A binder for this site on the DUF4290 domain-containing protein, from the Bacteroidota/Chlorobiota group, must satisfy mixed chemistry. The largely helical surface is rich in acidic side chains, yet basic and hydrophobic ones lie among them, so a charge that complements one residue may repel its neighbor.

Target sequence: MFVEQKKPKDFDCGYNLDRMIDSLPRIEDEDERIEYAERAVGLIKQSHPGWVDENGDSKEAWNHFFHLADYDPTEYGITNPFNE

The binder is an antibody Fv, numbered sequentially along each chain.

Starting sequence: VH: EVQLVESGGGLVQPGGSLRLSCAASGFTFEYIFMNWVRQAPGKGLEWVGEIRAKLRKYTTHYAESVKGRFTISRDDSKNSLYLQMNSLKTEDTAVYYCAREGGPYWLVWNEEDLTFPWGQGTTVTVSS VL: DIVMTQTPLSLSVTPGQPASISCKSSQSVQTSVGFNKLNWVLQKPGQSPQRLIYEASNRDSGVPDRFSGSGSGTDFTLKISRVEAEDVGVYYCMQSLRLYTFGQGTKLEIK

Folding the sequences together gives this model.
Amino acid sequence: MFVEQKKPKDFDCGYNLDRMIDSLPRIEDEDERIEYAERAVGLIKQSHPGWVDENGDSKEAWNHFFHLADYDPTEYGITNPFNE
Amino acid sequence: EVQLVESGGGLVQPGGSLRLSCAASGFTFEYIFMNWVRQAPGKGLEWVGEIRAKLRKYTTHYAESVKGRFTISRDDSKNSLYLQMNSLKTEDTAVYYCAREGGPYWLVWNEEDLTFPWGQGTTVTVSS
Amino acid sequence: DIVMTQTPLSLSVTPGQPASISCKSSQSVQTSVGFNKLNWVLQKPGQSPQRLIYEASNRDSGVPDRFSGSGSGTDFTLKISRVEAEDVGVYYCMQSLRLYTFGQGTKLEIK
């Protein structure tokens, strides 16, 4: 059984994701910045439920976040939990 | 479903020590910040401390009233949270709850398990 | 520390009537991107606490829609449009912007 989900890049939901990711470097508080990044990853998970395992983990969603960023998120304290 | 079960409470003298445990199930424990909250008899809720998840390097924070005396730890392989309480005082007498930090920003789905359960609590009595 | 102040501390309500609880914080509990880190928690008699509202206005799953939260920054309100017998207990606001701080609690009784 499969569930068909819309992809974020093709809709307004995808443009909201782009804005969130682009705003992260301007957030001064590190805890706030990391939380907002996690919210962006959460939005990716909602749009791609097939990328989410039984535990709620998604290597794919984190990889997608890092792919969409036009900067290096690690310079802003955001690490990919699956690239260690 | 999410479950949290505290244990380890008991009667102890001032200056003594106790170690509380919280067994967690029904969620991905290793991603979730965990908290201890206490409630003295007849009083309101008081936050005791937090331990953050692996992504936040397991950092801990404590209320001033317990800093230096209490230590929070976790074992993600056992889905367990711990509170080591040393140099106990009579004002530490309370029901101790473990609670997970939750929120929609950690969820894949919008709705089903937005509930945020606390455990049933374990009672610590500090008296001579 | 961010201090959370609730008013009233006690409330007696006729069944079917509305109730309103105010929570004020000593500092803004809003993030720079606009999220209000304000929660409402209910402890029913003899039970463990349960969260009702997160981020000022979002109901947790299973919370009846007669509960609503509003406000931002430093001023927040929990409203119950029609109080029912199962709503009795102590209501706490809690900020989660800088660690965690609870208000003193508001005891709701039926009368």

All structures and binding effects described here are computed predictions, not experimental findings. Each trial is compared with the current lead, initially the starting design.

## Trial 1: CDR-H3

Heavy-chain p.Trp106Tyr shrinks an aromatic side chain that rests against target Glu38. The prediction is essentially unchanged binding, and the mutation is not kept. Tyr106 still meets Glu38 and adds a backbone hydrogen bond to target Lys45, while heavy-chain Tyr31 reaches target Pro81 and Phe82. These additions may simply offset the smaller ring.

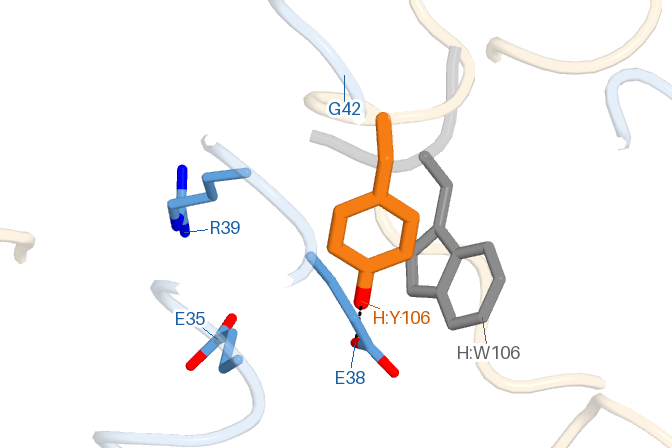
Heavy-chain p.Trp106Tyr, with the old side chain gray, the new one orange, and target Glu35, Glu38, Arg39 and Gly42 blue. Throughout, dashed lines are the polar contacts of just the one model drawn; a bond that most other predictions lack is treated as absent in the text.

## Trial 2: CDR-H2

Heavy-chain p.Leu55Phe replaces a leucine lying against target Pro81. Taken on its own, it appears to disfavor predicted binding strongly and is dropped. No reliable bound arrangement emerges. A rigid, wholly nonpolar ring may fit poorly beside target Glu38.

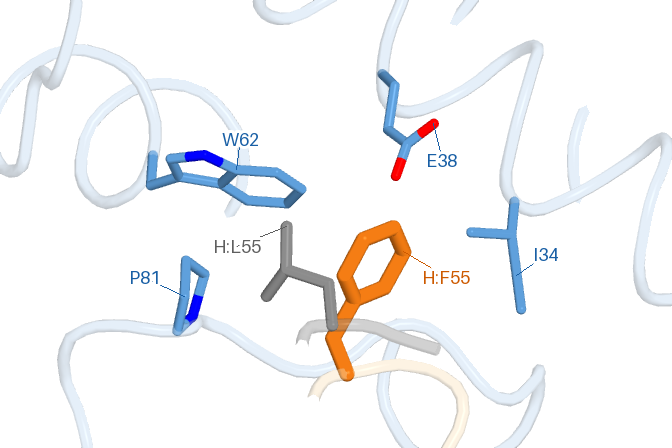
Heavy-chain p.Leu55Phe, overlaid on the earlier pose, with target Ile34, Glu38, Trp62 and Pro81.

## Trial 3: CDR-H2, H3 and L1

Heavy-chain p.Arg52Gly/p.Val108Asp accompanies light-chain p.Phe35Asp. Arg52 forms a salt bridge with target Asp31, Val108 grazes target Lys45 and Gln46, and Phe35 lies against target Tyr36 and Arg39. The computed binding call is a large loss, and the set is rejected. The complex cannot be placed confidently. Removing a positive charge and adding negative ones plausibly suits this acidic surface poorly, though no single mutation can be blamed.

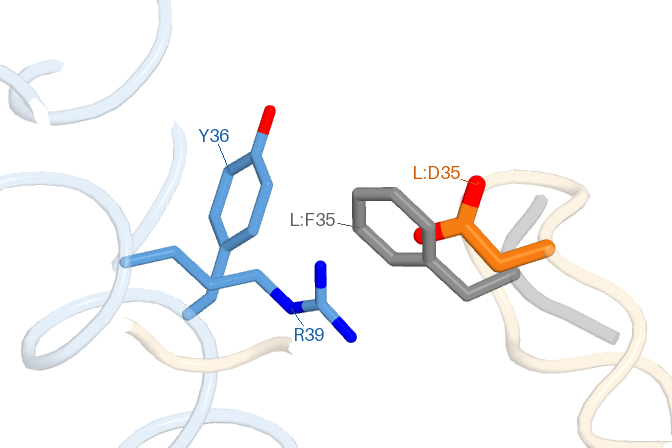
Light-chain p.Phe35Asp, overlaid on the earlier pose, with target Tyr36 and Arg39.

## Trial 4: CDR-H1 and L1

Heavy-chain p.Glu30Met joins light-chain p.Ser32Val/p.Phe35Arg. The binder's Glu30 has no persistent target partner, Ser32 hydrogen-bonds to target Glu32, and Phe35 covers target Tyr36 and Arg39. When these mutations enter the current lead, modelled binding declines sharply, so none is kept. Without a dependable structure, the reasons are inferred: valine lacks serine's hydroxyl, and the new arginine could repel Arg39.

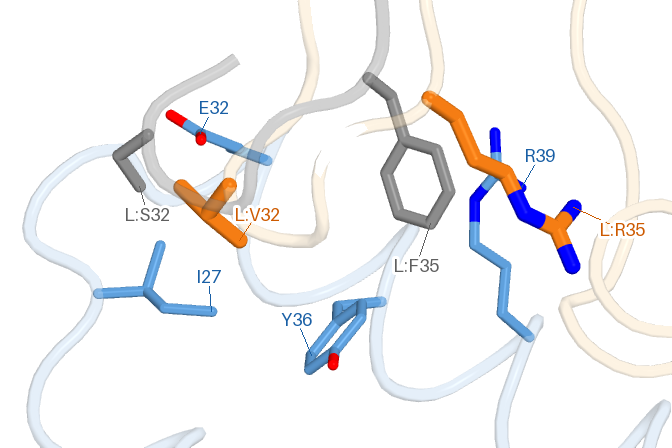
Light-chain p.Ser32Val/p.Phe35Arg, overlaid on the earlier pose, with target Ile27, Glu32, Tyr36 and Arg39.

## Trial 5: CDR-L1

Light-chain p.Lys37Trp replaces a lysine that pairs with target Glu35 but also sits near the like charge of target Arg39. The prediction is greatly reduced binding, and lysine stays. The variant has no convincing bound pose. The lost salt bridge, the bulky indole or both probably outweigh any relief from repulsion.

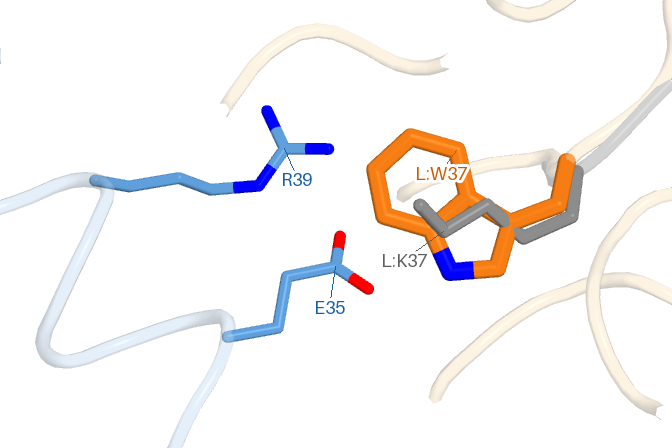
Light-chain p.Lys37Trp, overlaid on the earlier pose, with target Glu35 and Arg39.

## Trial 6: CDR-H3 and L1

Heavy-chain p.Trp109Ile and light-chain p.Phe35Gln replace aromatic residues, the first touching target Pro49 and the second target Tyr36 and Arg39. Taken together, they appear to disfavor predicted binding strongly and are discarded. New contacts cannot be assigned reliably. Polar glutamine may be a poor substitute for the phenyl ring, although its effect is not isolated.

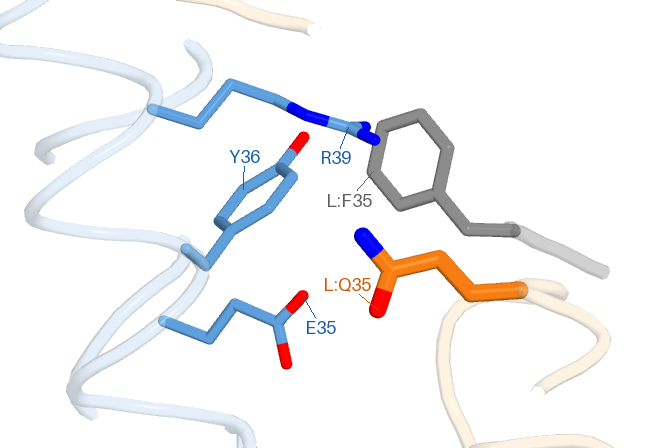
Light-chain p.Phe35Gln with target Glu35, Tyr36 and Arg39.

## Trial 7: CDR-H2 and H3

Heavy-chain p.Leu55Tyr/p.Tyr105Arg/p.Phe116Met changes the leucine on target Pro81, a tyrosine on target Arg39 and a phenylalanine with no lasting target contact. The computed binding call is a gain, and this variant becomes the current lead.

In a shifted pose, Tyr55 retains Pro81 and hydrogen-bonds to target Glu38. Arg105 lies against Glu38 and makes a backbone hydrogen bond to target Lys45, while Met116 remains unengaged. The hydroxyl may explain why position 55 accommodates tyrosine here when phenylalanine alone fares badly, but the credit belongs to the whole set.

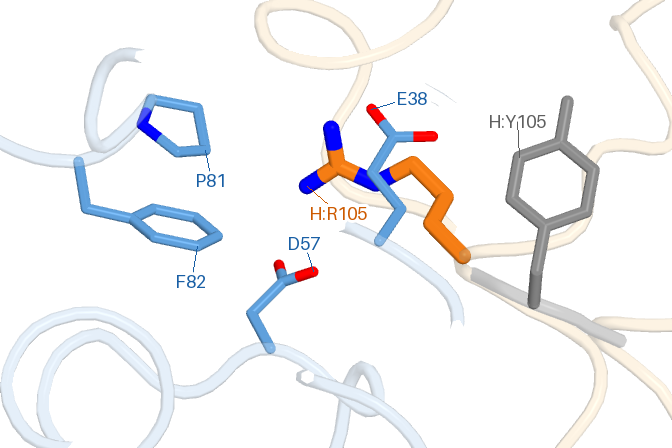
Heavy-chain p.Tyr105Arg, with the old binder overlaid on the new pose, near target Glu38, Asp57, Pro81 and Phe82.

## Trial 8: Heavy-chain arginines

Heavy-chain p.Arg56Asn/p.Arg105Asn substitutes short, neutral amides. Arg56 forms salt bridges with target Glu30 and Asp31 and leans on target Ile34, while Arg105 contacts target Glu38 and Lys45. When the pair enters the current lead, modelled binding declines steeply, so both arginines stay. No trustworthy complex results. Asparagine probably lacks the reach and charge needed at one or both positions.

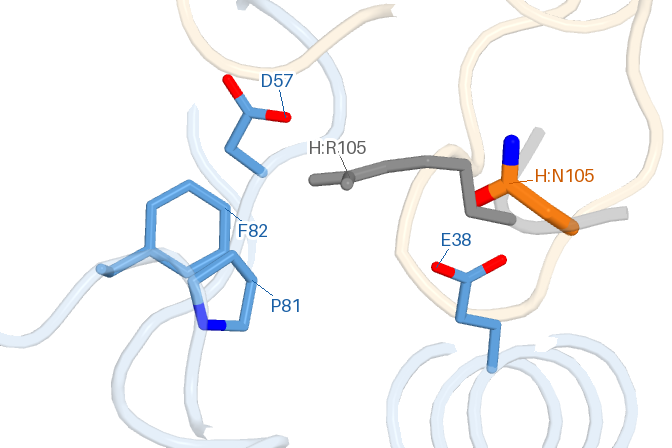
Heavy-chain p.Arg105Asn, overlaid on the earlier pose, with target Glu38, Asp57, Pro81 and Phe82.

## Trial 9: CDR-H3

Heavy-chain p.Trp109Gln removes an indole resting on target Pro49 and Val52. Predicted binding is about the same, and the current lead stands. Gln109 finds no steady partner, and nearby contacts lapse, including the backbone hydrogen bond between heavy-chain Arg105 and target Lys45. The tryptophan's packing therefore seems to contribute little overall.

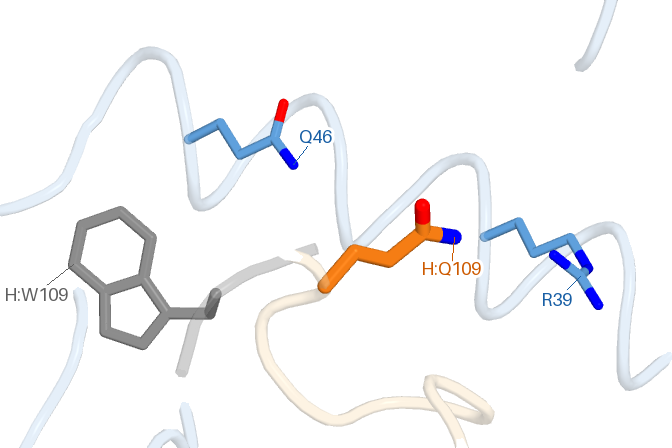
Heavy-chain p.Trp109Gln, with the old binder overlaid on the new pose, near target Arg39 and Gln46.

## Trial 10: CDR-H1 and L1

Heavy-chain p.Tyr31Ser accompanies light-chain p.Phe35Asp. Tyr31 now sits on target Pro81 and Phe82, and Phe35 on target Tyr36 and Arg39. Taken together, the mutations appear to disfavor predicted binding and are not retained. The pose moves, Ser31 loses hold of the target, and Asp35 forms a salt bridge with Arg39. That ion pair apparently cannot repay the aromatic packing lost across both sites.

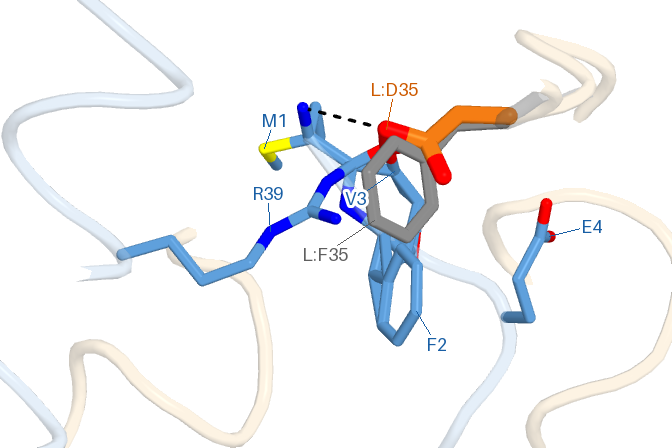
Light-chain p.Phe35Asp, with the old binder overlaid on the new pose, near target Met1 through Glu4 and Arg39.

## Trial 11: CDR-H1

Heavy-chain p.Thr28Pro replaces a threonine that hydrogen-bonds to target Asn55 and Asp57. The computed binding call is a gain, and the mutation joins the current lead. Pro28 makes no stable target contact, but the pose adjusts: heavy-chain Tyr55 settles against target Glu38, and heavy-chain Arg105 moves from Glu38 to target Arg39 despite their like charges. These contacts do not clearly explain the gain; proline may restrain the loop in a useful shape.

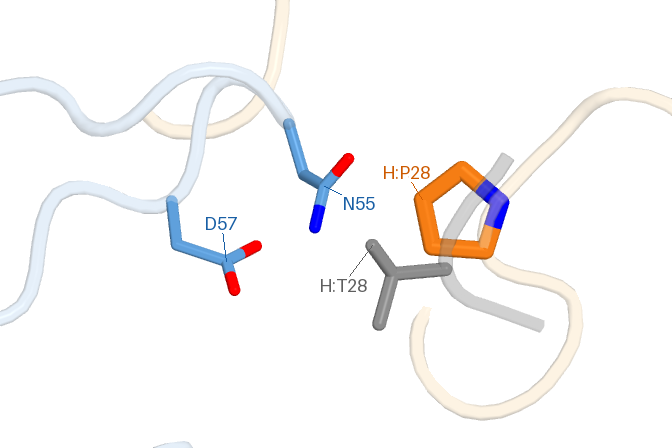
Heavy-chain p.Thr28Pro with target Asn55 and Asp57.

## Trial 12: CDR-H3, L1 and L2

Heavy-chain p.Trp109Leu joins light-chain p.Phe35Gln/p.Glu55Ser. Trp109 now touches target Gly56, Phe35 covers target Tyr36 and Arg39, and Glu55 pairs with Arg39 while lying near the like-charged target Glu35. When the set enters the current lead, modelled binding declines severely, and it is rejected. The bound geometry is uncertain. Since position 109 tolerates glutamine, stripping Arg39 of its light-chain ring and countercharge is the likelier cause.

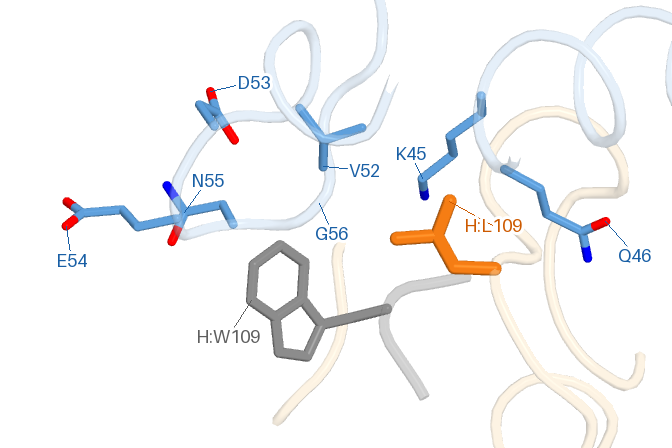
Heavy-chain p.Trp109Leu, overlaid on the earlier pose, with target Lys45, Gln46 and Val52 through Gly56.

## Trial 13: CDR-H2 and L1

Heavy-chain p.Tyr55Met accompanies light-chain p.Ser32Val/p.Val33Phe. Tyr55 engages target Glu38 and Pro81, Ser32 hydrogen-bonds to target Glu32, and Val33 nestles against target Ile27 and Tyr36, with a backbone hydrogen bond to Glu32. The prediction is much weaker binding, and the current lead stands.

In an altered pose, Met55 keeps Pro81 and Phe33 keeps Ile27 and Tyr36, but Val32 holds only a backbone hydrogen bond to Glu32. Glu38 loses its hydrogen bonds to heavy-chain positions 55 and 106. Nonpolar packing seemingly cannot replace donors to these carboxylates.

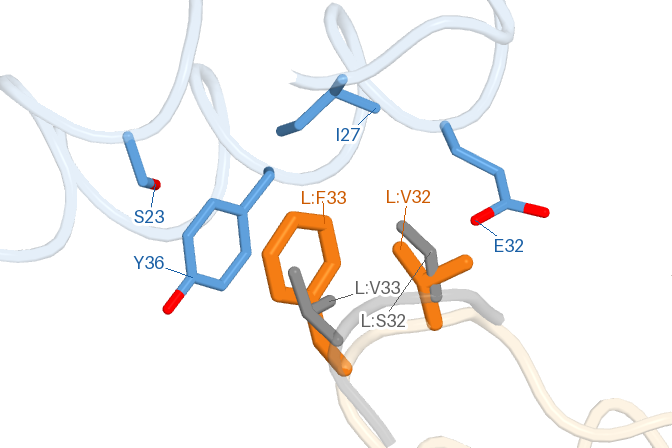
Light-chain p.Ser32Val/p.Val33Phe with target Ser23, Ile27, Glu32 and Tyr36.

## Trial 14: CDR-H3

Heavy-chain p.Gly103Ala/p.Trp109Thr changes a glycine with no regular target contact and the tryptophan on target Gly56. Taken together, the mutations appear to favor predicted binding, and both join the current lead. Ala103 remains unengaged and Thr109 only brushes target Lys45, but heavy-chain Trp106 gains packing against target Ser58. A less flexible, less crowded loop may seat Trp106 better, though the contributions cannot be separated.

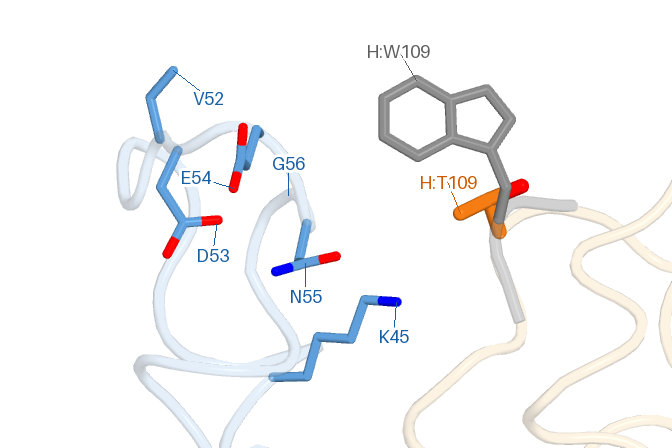
Heavy-chain p.Trp109Thr with target Lys45 and Val52 through Gly56.

## Trial 15: CDR-L3

Light-chain p.Arg98Lys shortens a basic side chain that forms a salt bridge with target Asp29. The computed binding call is no appreciable change, and arginine stays. Lys98 has no consistent partner, which suggests that this salt bridge adds little.

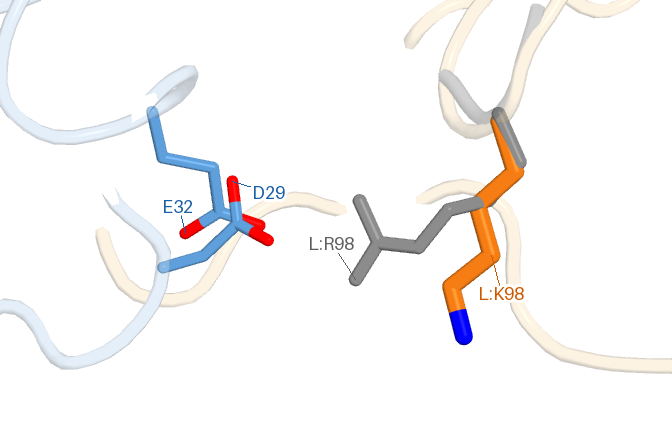
Light-chain p.Arg98Lys with target Asp29 and Glu32.

## What the target asks of a binder

The best design overall comes from trial 14 and is predicted to bind far better than the start. It carries heavy-chain p.Thr28Pro/p.Leu55Tyr/p.Gly103Ala/p.Tyr105Arg/p.Trp109Thr/p.Phe116Met with an unchanged light chain, and its interface is modelled with confidence.

Final sequence: VH: EVQLVESGGGLVQPGGSLRLSCAASGFPFEYIFMNWVRQAPGKGLEWVGEIRAKYRKYTTHYAESVKGRFTISRDDSKNSLYLQMNSLKTEDTAVYYCAREGAPRWLVTNEEDLTMPWGQGTTVTVSS VL: DIVMTQTPLSLSVTPGQPASISCKSSQSVQTSVGFNKLNWVLQKPGQSPQRLIYEASNRDSGVPDRFSGSGSGTDFTLKISRVEAEDVGVYYCMQSLRLYTFGQGTKLEIK

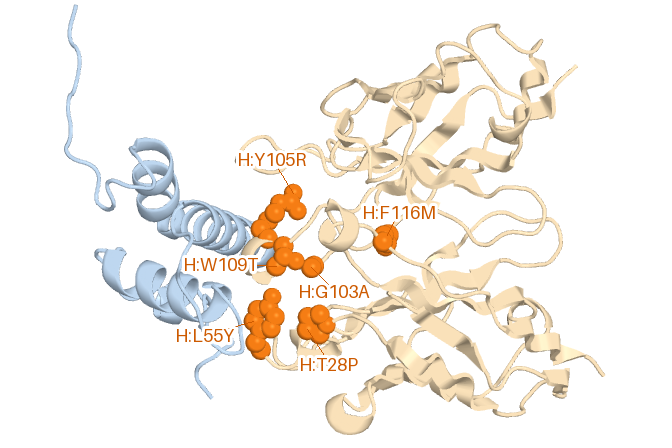
The final complex, with the target pale blue, the binder pale orange and side chains that differ from the start as orange spheres.

On the heavy chain, the predictions favor arginines at 52 and 56 facing target Asp31, and aromatic residues at 31, 55 and 106 around target Pro81. Tyr55 and Trp106 combine that packing with hydrogen bonds to target Glu38. Position 28 favors proline, and 109 needs no large ring.

On the light chain, they favor a hydroxyl at 32 for target Glu32, a hydrophobic residue at 33 for target Ile27, and lysine at 37 for target Glu35. Target Arg39 appears best served by a ring at light-chain 35 and a carboxylate at light-chain 55. Many preferences on both chains rest on combined mutations or modelled contacts alone.

The predictions argue against polar replacements for light-chain Phe35, tryptophan at light-chain 37, phenylalanine at heavy-chain 55, and stripping away the positive charges and hydrogen-bond donors that face the target's acidic helix.